# Editing an antibody Fv against a peptidase inhibitor family I36 protein

The target is a peptidase inhibitor family I36 protein from Actinomycetes.

Target sequence: MSAISARVRPLRVAVPLAASIGLLLSTGSGTAQADTTADPATACPFSRTLCLFDQPDYNGARFTAQSLNPPTGVCVDLVEHGWGGTRARSAVNNAPQTPVLFAGSDCTGSPLPLSGNGLNASFTFDAKSVIVH

Starting Fv, numbered sequentially along each chain: VH: DVQLQESGPSLVKPSQTLSLTCSVTGDNIEFQPASWIRKFPGNRLEYMGYVGFEEDTYYNPSLKSRISITRDTSKNQYYLDLNSVTTEDTATYYCANNFGRYWGQGTLVTVSA VL: DIVLTQSPATLSVTPGNSVSLSCRASQSVGSSLHWYQQKSHESPRLLIKAASTLVSGIPSRFSGSGSGTDFTLSINSVETEDFGMYFCQQDSSYPLTFGGGTKLEIK

Predicted starting complex, target first:
Amino acid sequence: MSAISARVRPLRVAVPLAASIGLLLSTGSGTAQADTTADPATACPFSRTLCLFDQPDYNGARFTAQSLNPPTGVCVDLVEHGWGGTRARSAVNNAPQTPVLFAGSDCTGSPLPLSGNGLNASFTFDAKSVIVH
Amino acid sequence: DVQLQESGPSLVKPSQTLSLTCSVTGDNIEFQPASWIRKFPGNRLEYMGYVGFEEDTYYNPSLKSRISITRDTSKNQYYLDLNSVTTEDTATYYCANNFGRYWGQGTLVTVSA
Amino acid sequence: DIVLTQSPATLSVTPGNSVSLSCRASQSVGSSLHWYQQKSHESPRLLIKAASTLVSGIPSRFSGSGSGTDFTLSINSVETEDFGMYFCQQDSSYPLTFGGGTKLEIK
Repeated sequence: MSAISARVRPLRVAVPLAASIGLLLSTGSGTAQADTTADPATACPFSRTLCLFDQPDYNGARFTAQSLNPPTGVCVDLVEHGWGGTRARSAVNNAPQTPVLFAGSDCTGSPLPLSGNGLNASFTFDAKSVIVH
Repeated sequence: DVQLQESGPSLVKPSQTLSLTCSVTGDNIEFQPASWIRKFPGNRLEYMGYVGFEEDTYYNPSLKSRISITRDTSKNQYYLDLNSVTTEDTATYYCANNFGRYWGQGTLVTVSA
Repeated sequence: DIVLTQSPATLSVTPGNSVSLSCRASQSVGSSLHWYQQKSHESPRLLIKAASTLVSGIPSRFSGSGSGTDFTLSINSVETEDFGMYFCQQDSSYPLTFGGGTKLEIK
């Protein structure tokens, strides 16, 4: 059995209550996107971690996942964590091997390997699970 | 439905190589790691090793250099080779993929002169 | 190697009663402890992954708890289909190892 243990960290962005007092946003709706392409190192500053983002170019909300047994990988249920479907739109991978999104649960069905040398700036894929190393 | 099935000889003589095939239907193995596990008489389970989808391997040190695990994605199959077998290798052999979710039915291999 | 010690070796129970099976690791495995069921002449079936996560398709009467070195598999209201062998398995450290098993049998 390869590793079936995973460390999964949901997005930890605080509810924007305090930030949105934001004199800078001042209840504005439809603010412009902060950046067309976020710096991958800043967007995903965690070693041995897959970061998924819900906007292209490493922007938006972030989901992180890390295998507790890095050489063997682990299957992570995206639906259980609220990241199923086409929610993930870009990814930064700091783990040693290519993560693979799957259309089925339990890492079954049609795959999308995120093979852009750790940087996948834009994709659309209806995923239920992902292999992370 | 994903199904795994082991095939190969049920009887092997000492000193020979045990070669088993795991055939997979109902899913593509291209991005699936797989493991081989055996169950000895007396119900002891031993993890033998795995092959990852990037062709990385791990082998249990108890099997040393006797073991080789490979795959052929064009045939949707995994393979186990165990060299220089002895009667202590008599066991039921299982393949498993999807991190232990899918298992073959197992095949009993007896090593006997 | 991490040794997993399961107790009891055999557990006799009347259907409808609840049981708990123990697995103790010789060193901490964190939550990297998994539970399998194996009935006679069948392959192992994964029940619980990562100590406490119920696998899809497994009845909710199964549950797991524990971390570190002491783990428990619980079956609430045992059914006749539940009799068989139960194994714990760790993947915190290589080689991956299994416990010796607990046989659950009808009283």

Every structure and binding effect described here is predicted by computation rather than measured.

## Light Ser32Arg

The light Ser32Arg variant is set against the starting design, the initial running best, and its predicted binding is inferior. In CDR-L1, light Ser32 forms a hydrogen bond with target Ser5. With arginine there, the complex cannot be modelled with confidence, so the new contacts are unknown. A long, charged side chain may not fit where a small hydroxyl group does. Serine stays.

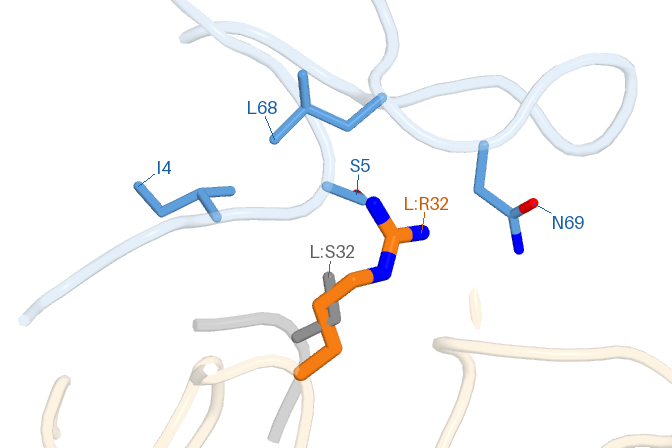
Light Ser32Arg near target Ile4, Ser5, Leu68 and Asn69, with the old side chain in gray, the new one in orange and target residues in blue. These views use one predicted model apiece and draw its polar contacts as dashes; the description keeps to bonds found in a majority of the models.

## Heavy Asp56Asn + light Ser31Thr

Heavy Asp56Asn + light Ser31Thr is predicted to outperform the running best. In CDR-H2, heavy Asp56 only grazes target Pro71 and Gln97, whereas asparagine rests against Gln97. In CDR-L1, light Ser31 brushes target Ser5, and threonine makes no lasting contact. Heavy Phe53 also loses its contact with target His133.

A neutral amide, able to donate hydrogen bonds as well as accept them, may suit this uncharged patch better than a carboxylate, although neither edit is tested alone. Both are carried forward.

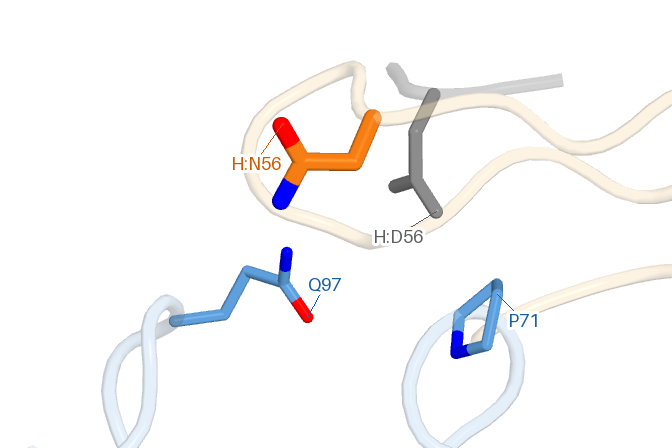
Heavy Asp56Asn beside target Pro71 and Gln97.

## Heavy Gln32Val + light Tyr94Leu

With heavy Gln32Val + light Tyr94Leu, the Fv is predicted to bind more tightly than the running best. In CDR-H1, heavy Gln32 hydrogen-bonds to the backbone of target Cys107, while valine lies against target Phe102. In CDR-L3, light Tyr94 contacts target Asn69, Pro71 and Thr72 and hydrogen-bonds to the backbone and side chain of Thr72. Leucine keeps only the Pro71 contact. Heavy Asn56 gains a hydrogen bond to the backbone of that proline.

Nonpolar packing can outweigh lost hydrogen bonds, since polar groups must shed water to enter an interface. That may apply here, but this comparison cannot divide the credit. Both edits are carried forward.

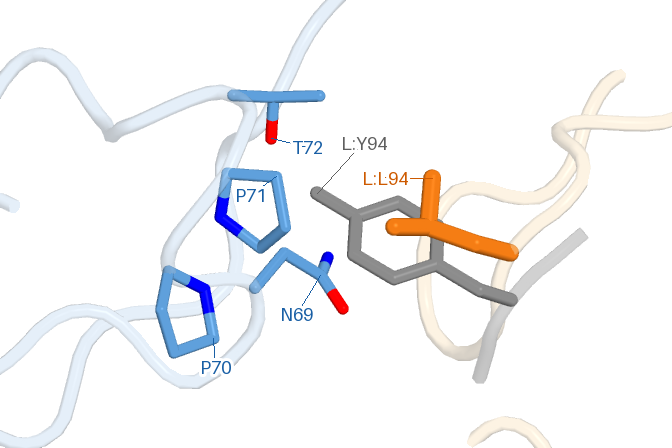
Light Tyr94Leu beside target Asn69, Pro70, Pro71 and Thr72.

## Heavy Phe31Val + heavy Phe99Tyr

Set against the running best, the heavy Phe31Val + heavy Phe99Tyr variant has far inferior computed binding. Heavy Phe31, in CDR-H1, covers a nonpolar patch of target Val100, Phe102, Pro111 and Pro113. Heavy Phe99, in CDR-H3, sits among target Ser2, Ala3, Gly73, Val74, Cys75 and Ile131, and its backbone hydrogen-bonds to that of Ser2.

The variant yields no reliable structure. Valine may be too small for the first site, and tyrosine may bring an unwelcome hydroxyl into the second. Either or both could be responsible, and neither is kept.

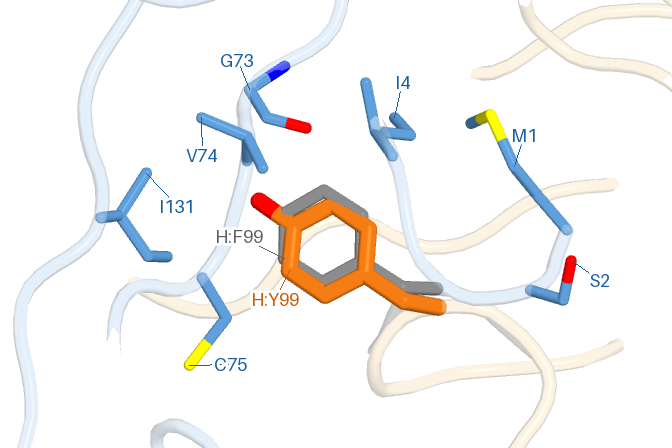
Heavy Phe99Tyr among target Met1, Ser2, Ile4, Gly73, Val74, Cys75 and Ile131.

## Heavy Phe31Tyr + light Gly30Asp

Heavy Phe31Tyr + light Gly30Asp roughly matches the running best in predicted binding. Tyrosine retains the aromatic ring and its contacts with target Val100, Phe102, Pro111 and Pro113. In CDR-L1, light Gly30 has no stable contact and aspartate only skims target Leu68, so the added charge seems to find little to act on. Neither edit is adopted.

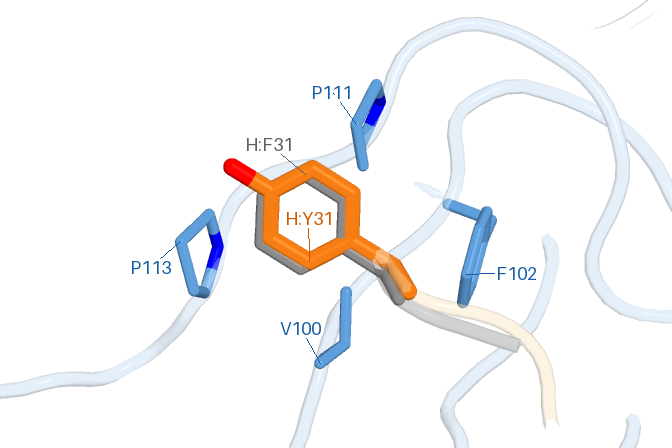
Heavy Phe31Tyr against target Val100, Phe102, Pro111 and Pro113.

## Heavy Gly100Leu

With heavy Gly100Leu, the Fv is expected to bind less tightly than the running best. This CDR-H3 glycine lightly touches target Met1 and Ser2, and leucine, despite its bulk, only grazes Met1. The Fv shifts on the target: heavy Asn56 gains a hydrogen bond to target Gln97, heavy Arg101 meets target Met1, and light His34 meets target Ala3.

Added contacts thus need not mean improvement. The loop may depend on the small size or backbone freedom of glycine, which is retained.

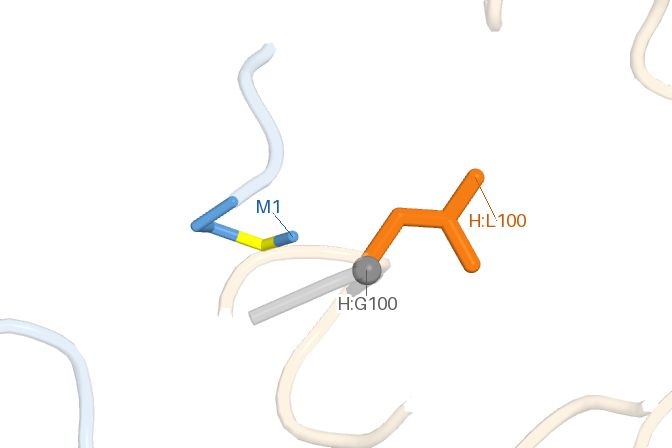
Heavy Gly100Leu near target Met1.

## Heavy Phe31Tyr

The variant with heavy Phe31Tyr alone is set against the running best, and its modelled binding is essentially indistinguishable. Either ring covers target Val100, Phe102, Pro111 and Pro113. The ring apparently does the work, while the hydroxyl is tolerated without adding anything. Phenylalanine stays.

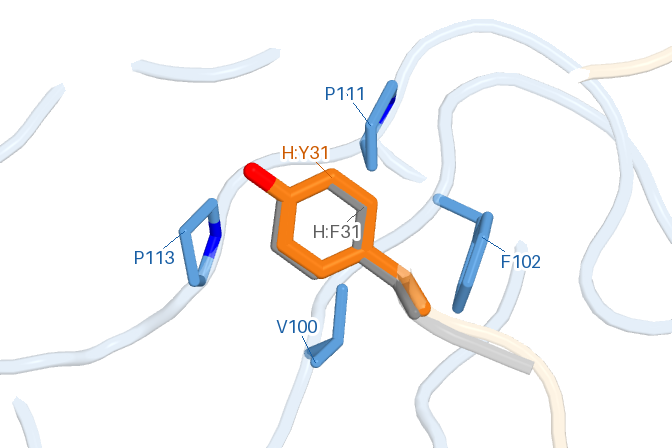
Heavy Phe31Tyr with target Val100, Phe102, Pro111 and Pro113.

## Heavy Tyr58Asp

Heavy Tyr58Asp is computed to stand about level with the running best. Neither residue at this CDR-H2 position holds a steady contact with the target in this comparison, which may be why so large a chemical change matters so little. Heavy Asn56 gains a hydrogen bond to target Gln97 without evident net benefit. The edit is set aside.

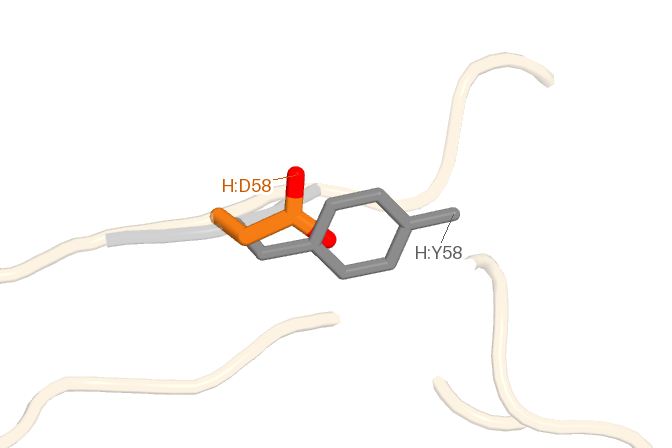
Heavy Tyr58Asp, with no target residue close enough to be drawn.

## Heavy Val32Gln

With heavy Val32Gln, the Fv is predicted to bind far less tightly than the running best. The restored glutamine regains its hydrogen bond to the backbone of target Cys107 but gives up the packing against target Phe102. The Fv also moves. Heavy Glu54 loses its hydrogen bond to the side chain of target Thr98, heavy Asn98 loses its bond to the Cys107 backbone, and heavy Phe99 leaves target Gly73.

Because light Leu94 remains, this reversal isolates heavy position 32. Valine matters in this background, probably because a compact nonpolar side chain meets the target's ring while letting its neighbours settle. It is kept.

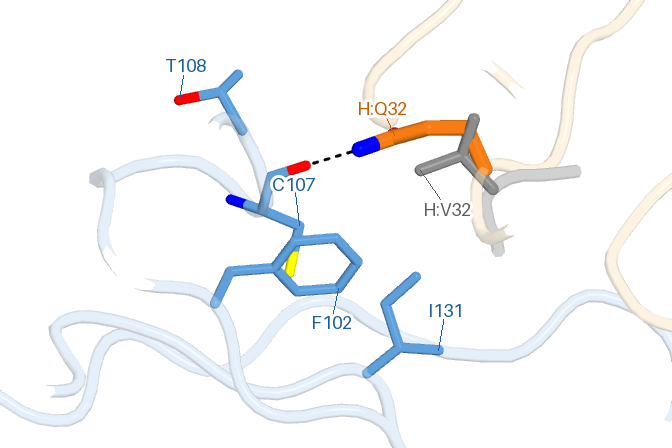
Heavy Val32Gln near target Phe102, Cys107, Thr108 and Ile131.

## Heavy Asn28Ser

The heavy Asn28Ser variant is set against the running best, and its predicted binding is superior. Neither asparagine nor serine at this CDR-H1 position makes a persistent target contact, so the contacts do not explain the gain. An effect on the loop that carries heavy Phe31 and Val32 is one possibility. The edit is carried forward.

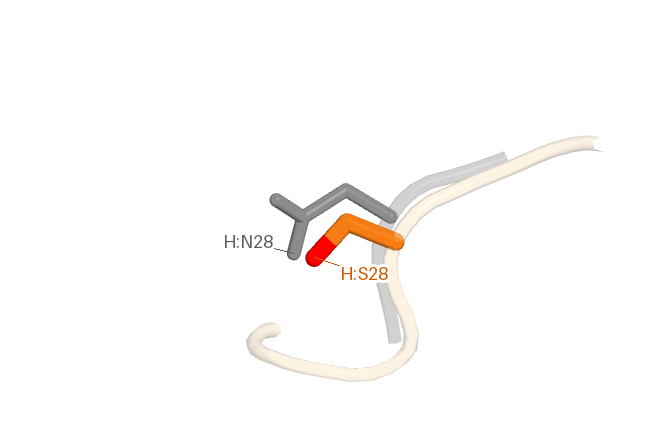
Heavy Asn28Ser, with no target residue near enough to be shown.

## Heavy Phe31Tyr + heavy Gly100Leu

Heavy Phe31Tyr + heavy Gly100Leu is predicted to underperform the running best by a wide margin. Tyrosine keeps the ring contacts, but leucine loses the faint touch that glycine has with target Met1. Heavy Phe53 leaves target Pro113, and heavy Glu54 loses its bond to the side chain of target Thr98. Heavy Asp27 gains contact with target Thr108 and a hydrogen bond to the backbone of target Gly109.

The earlier single edits point to leucine as the likelier cause, though they do not account for the size of the loss. Neither edit is kept.

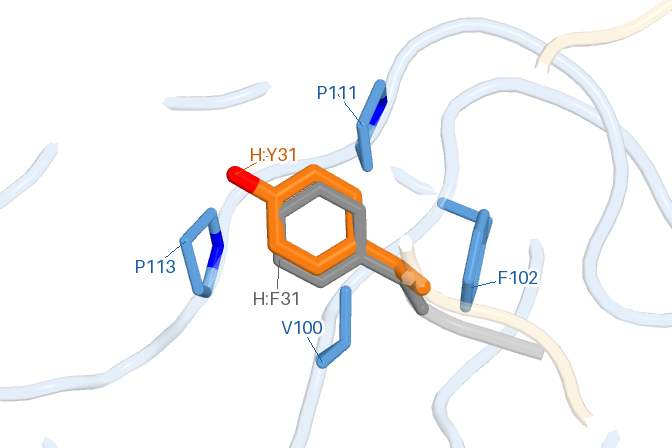
Heavy Phe31Tyr beside target Val100, Phe102, Pro111 and Pro113.

## Heavy Phe31Leu

With heavy Phe31Leu, the Fv is expected to bind much less tightly than the running best. Leucine still reaches target Val100, Pro111 and Pro113 but misses Phe102. Gains elsewhere do not compensate: heavy Asn56 rests against target Pro71, and the backbones of light Ser92 and Leu94 hydrogen-bond to target Asn69.

Since tyrosine alone is tolerated and leucine is not, nonpolar character seems insufficient. The patch probably favors a broad, flat ring, a common partner for prolines and other aromatic rings. Phenylalanine stays.

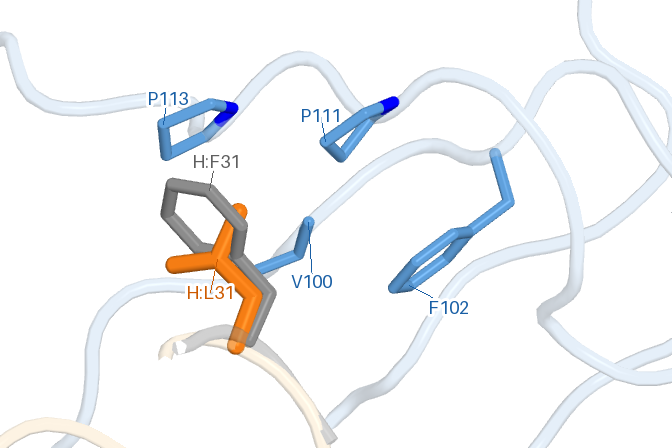
Heavy Phe31Leu with target Val100, Phe102, Pro111 and Pro113.

## Heavy Phe31Tyr + heavy Gly52Asp

Against the running best, the heavy Phe31Tyr + heavy Gly52Asp variant shows far inferior modelled binding. Tyrosine preserves the usual contacts. Heavy Gly52, in CDR-H2, has no stable target contact, and aspartate adds a hydrogen bond to target Gln97. However, heavy Asn56 loses its hold on target Gln97 and the Pro71 backbone, and heavy Phe53 leaves target Pro113.

New contacts of heavy Asp27 with target Gly109, heavy Tyr102 with target Thr108 and light His34 with target Ala3 do not make up the difference. Both edits are dropped.

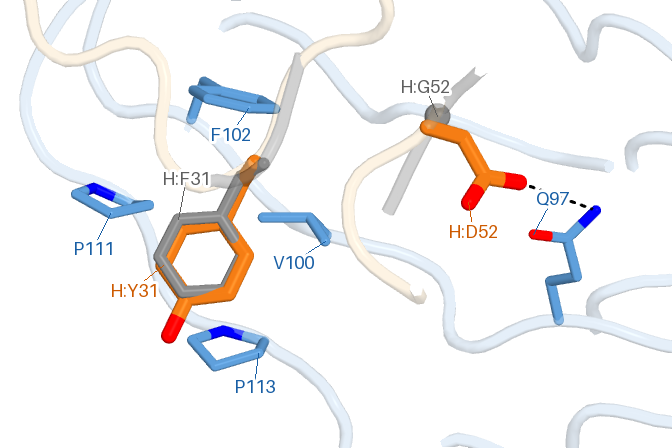
Heavy Phe31Tyr + heavy Gly52Asp with target Gln97, Val100, Phe102, Pro111 and Pro113.

## Heavy Gly52Asp

Heavy Gly52Asp alone falls far short of the running best in predicted binding. Aspartate only brushes target Pro71 and Gln97, and heavy Phe53 and Asn56 suffer the same losses as in the preceding variant. Meanwhile heavy Asp27 picks up target Thr108 and Gly109, and heavy Glu54 meets target Gln97.

Aspartate is therefore sufficient for a large loss, plausibly because its bulk or charge disturbs neighbours in CDR-H2. A residue can matter without steadily touching the target, and the glycine stays.

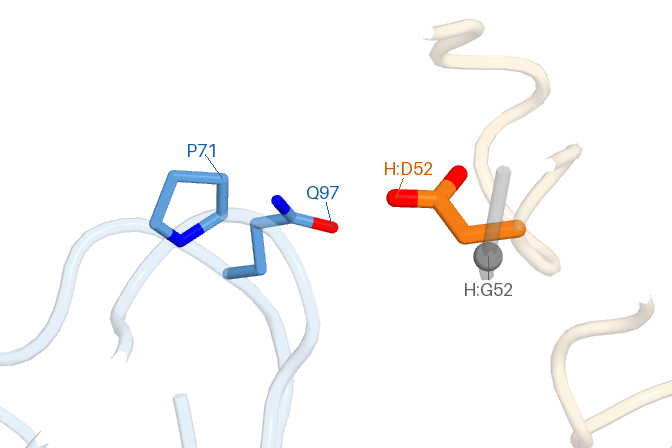
Heavy Gly52Asp near target Pro71 and Gln97.

## Heavy Phe31Tyr + heavy Glu54Asp

With heavy Phe31Tyr + heavy Glu54Asp, the Fv is computed to bind far less tightly than the running best. The ring contacts persist. Heavy Glu54, in CDR-H2, hydrogen-bonds to the backbone and side chain of target Thr98, which aspartate scarcely reaches. The Fv shifts, and heavy Asn56 loses its bond to the backbone of target Pro71.

Aspartate has the same charge but is one methylene group shorter, so lost reach is the likely cause, although this edit is not tested alone. Neither edit is kept.

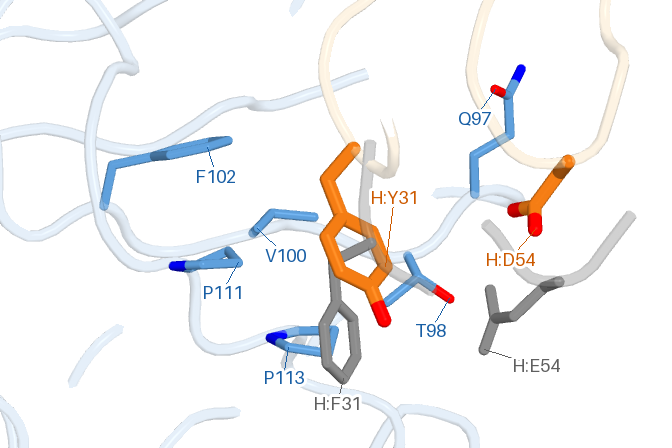
Heavy Phe31Tyr + heavy Glu54Asp with target Gln97, Thr98, Val100, Phe102, Pro111 and Pro113.

## Heavy Phe31Tyr + heavy Glu55Asp

The heavy Phe31Tyr + heavy Glu55Asp variant is set against the running best, and its predicted binding is inferior. Tyrosine covers the same patch as phenylalanine, and neither acid at heavy position 55, in CDR-H2, has a lasting target contact. The Fv shifts, but the contacts do not explain the loss. Neither edit is adopted.

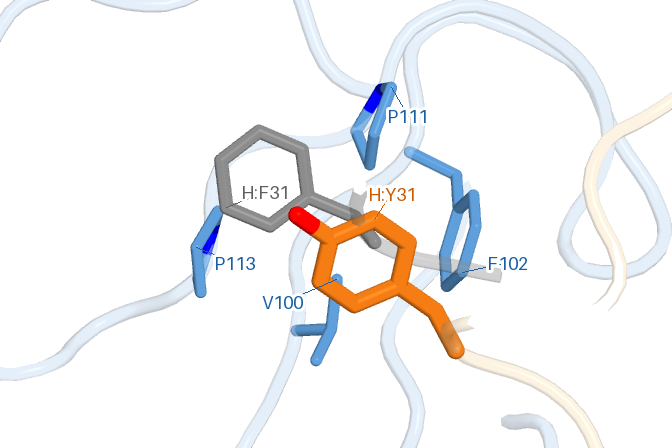
Heavy Phe31Tyr near target Val100, Phe102, Pro111 and Pro113.

## The final design and what the target favors

The overall best carries heavy Asn28Ser + heavy Gln32Val + heavy Asp56Asn + light Ser31Thr + light Tyr94Leu. Its predicted binding is far better than that of the starting design, and its interface is modelled with confidence.

Final Fv: VH: DVQLQESGPSLVKPSQTLSLTCSVTGDSIEFVPASWIRKFPGNRLEYMGYVGFEENTYYNPSLKSRISITRDTSKNQYYLDLNSVTTEDTATYYCANNFGRYWGQGTLVTVSA VL: DIVLTQSPATLSVTPGNSVSLSCRASQSVGTSLHWYQQKSHESPRLLIKAASTLVSGIPSRFSGSGSGTDFTLSINSVETEDFGMYFCQQDSSLPLTFGGGTKLEIK

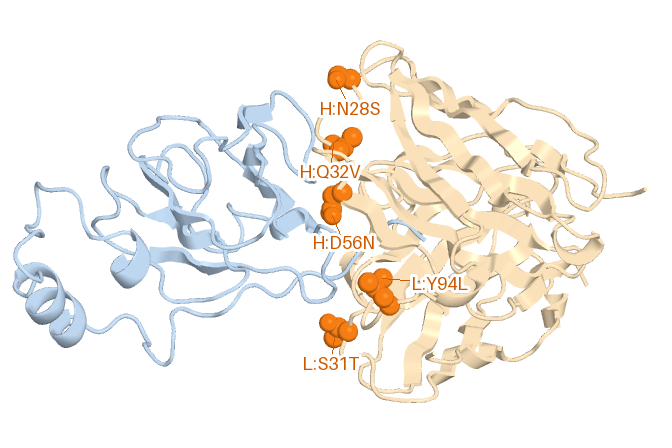
The whole final complex, with the target in pale blue, the Fv in pale orange and side chains that differ from the start as orange spheres.

The predictions favor nonpolar cover for the target's strands: an aromatic ring at heavy 31 over target Val100, Phe102, Pro111 and Pro113, and a compact valine at heavy 32 against Phe102. Heavy Phe53 extends that cover, and heavy Phe99 occupies the site around target Val74, Cys75 and Ile131. Target Met1 lies against heavy Ile37 and Tyr47 and light Gln89 and Leu96, while heavy Tyr58 and light Leu94 meet target Thr72.

Around this core, they favor polar side chains of suitable reach: glutamate at heavy 54 for target Thr98, a neutral amide at heavy 56 for target Pro71 and Gln97, and a small serine at light 32, joined by light Asp91, for target Ser5. Heavy Tyr50 and Asn98 hydrogen-bond to the target backbone, and heavy Arg101 and light Lys49 form salt bridges with target Asp106, though no edit tests these positions.

The predictions also favor serine over asparagine at heavy 28 and keeping glycine at heavy 52 and 100. They argue against an aliphatic residue at heavy 31, glutamine at heavy 32 and arginine at light 32. With less certainty, because the evidence comes from paired edits, they disfavor tyrosine at heavy 99 and shorter acids at heavy 54 and 55.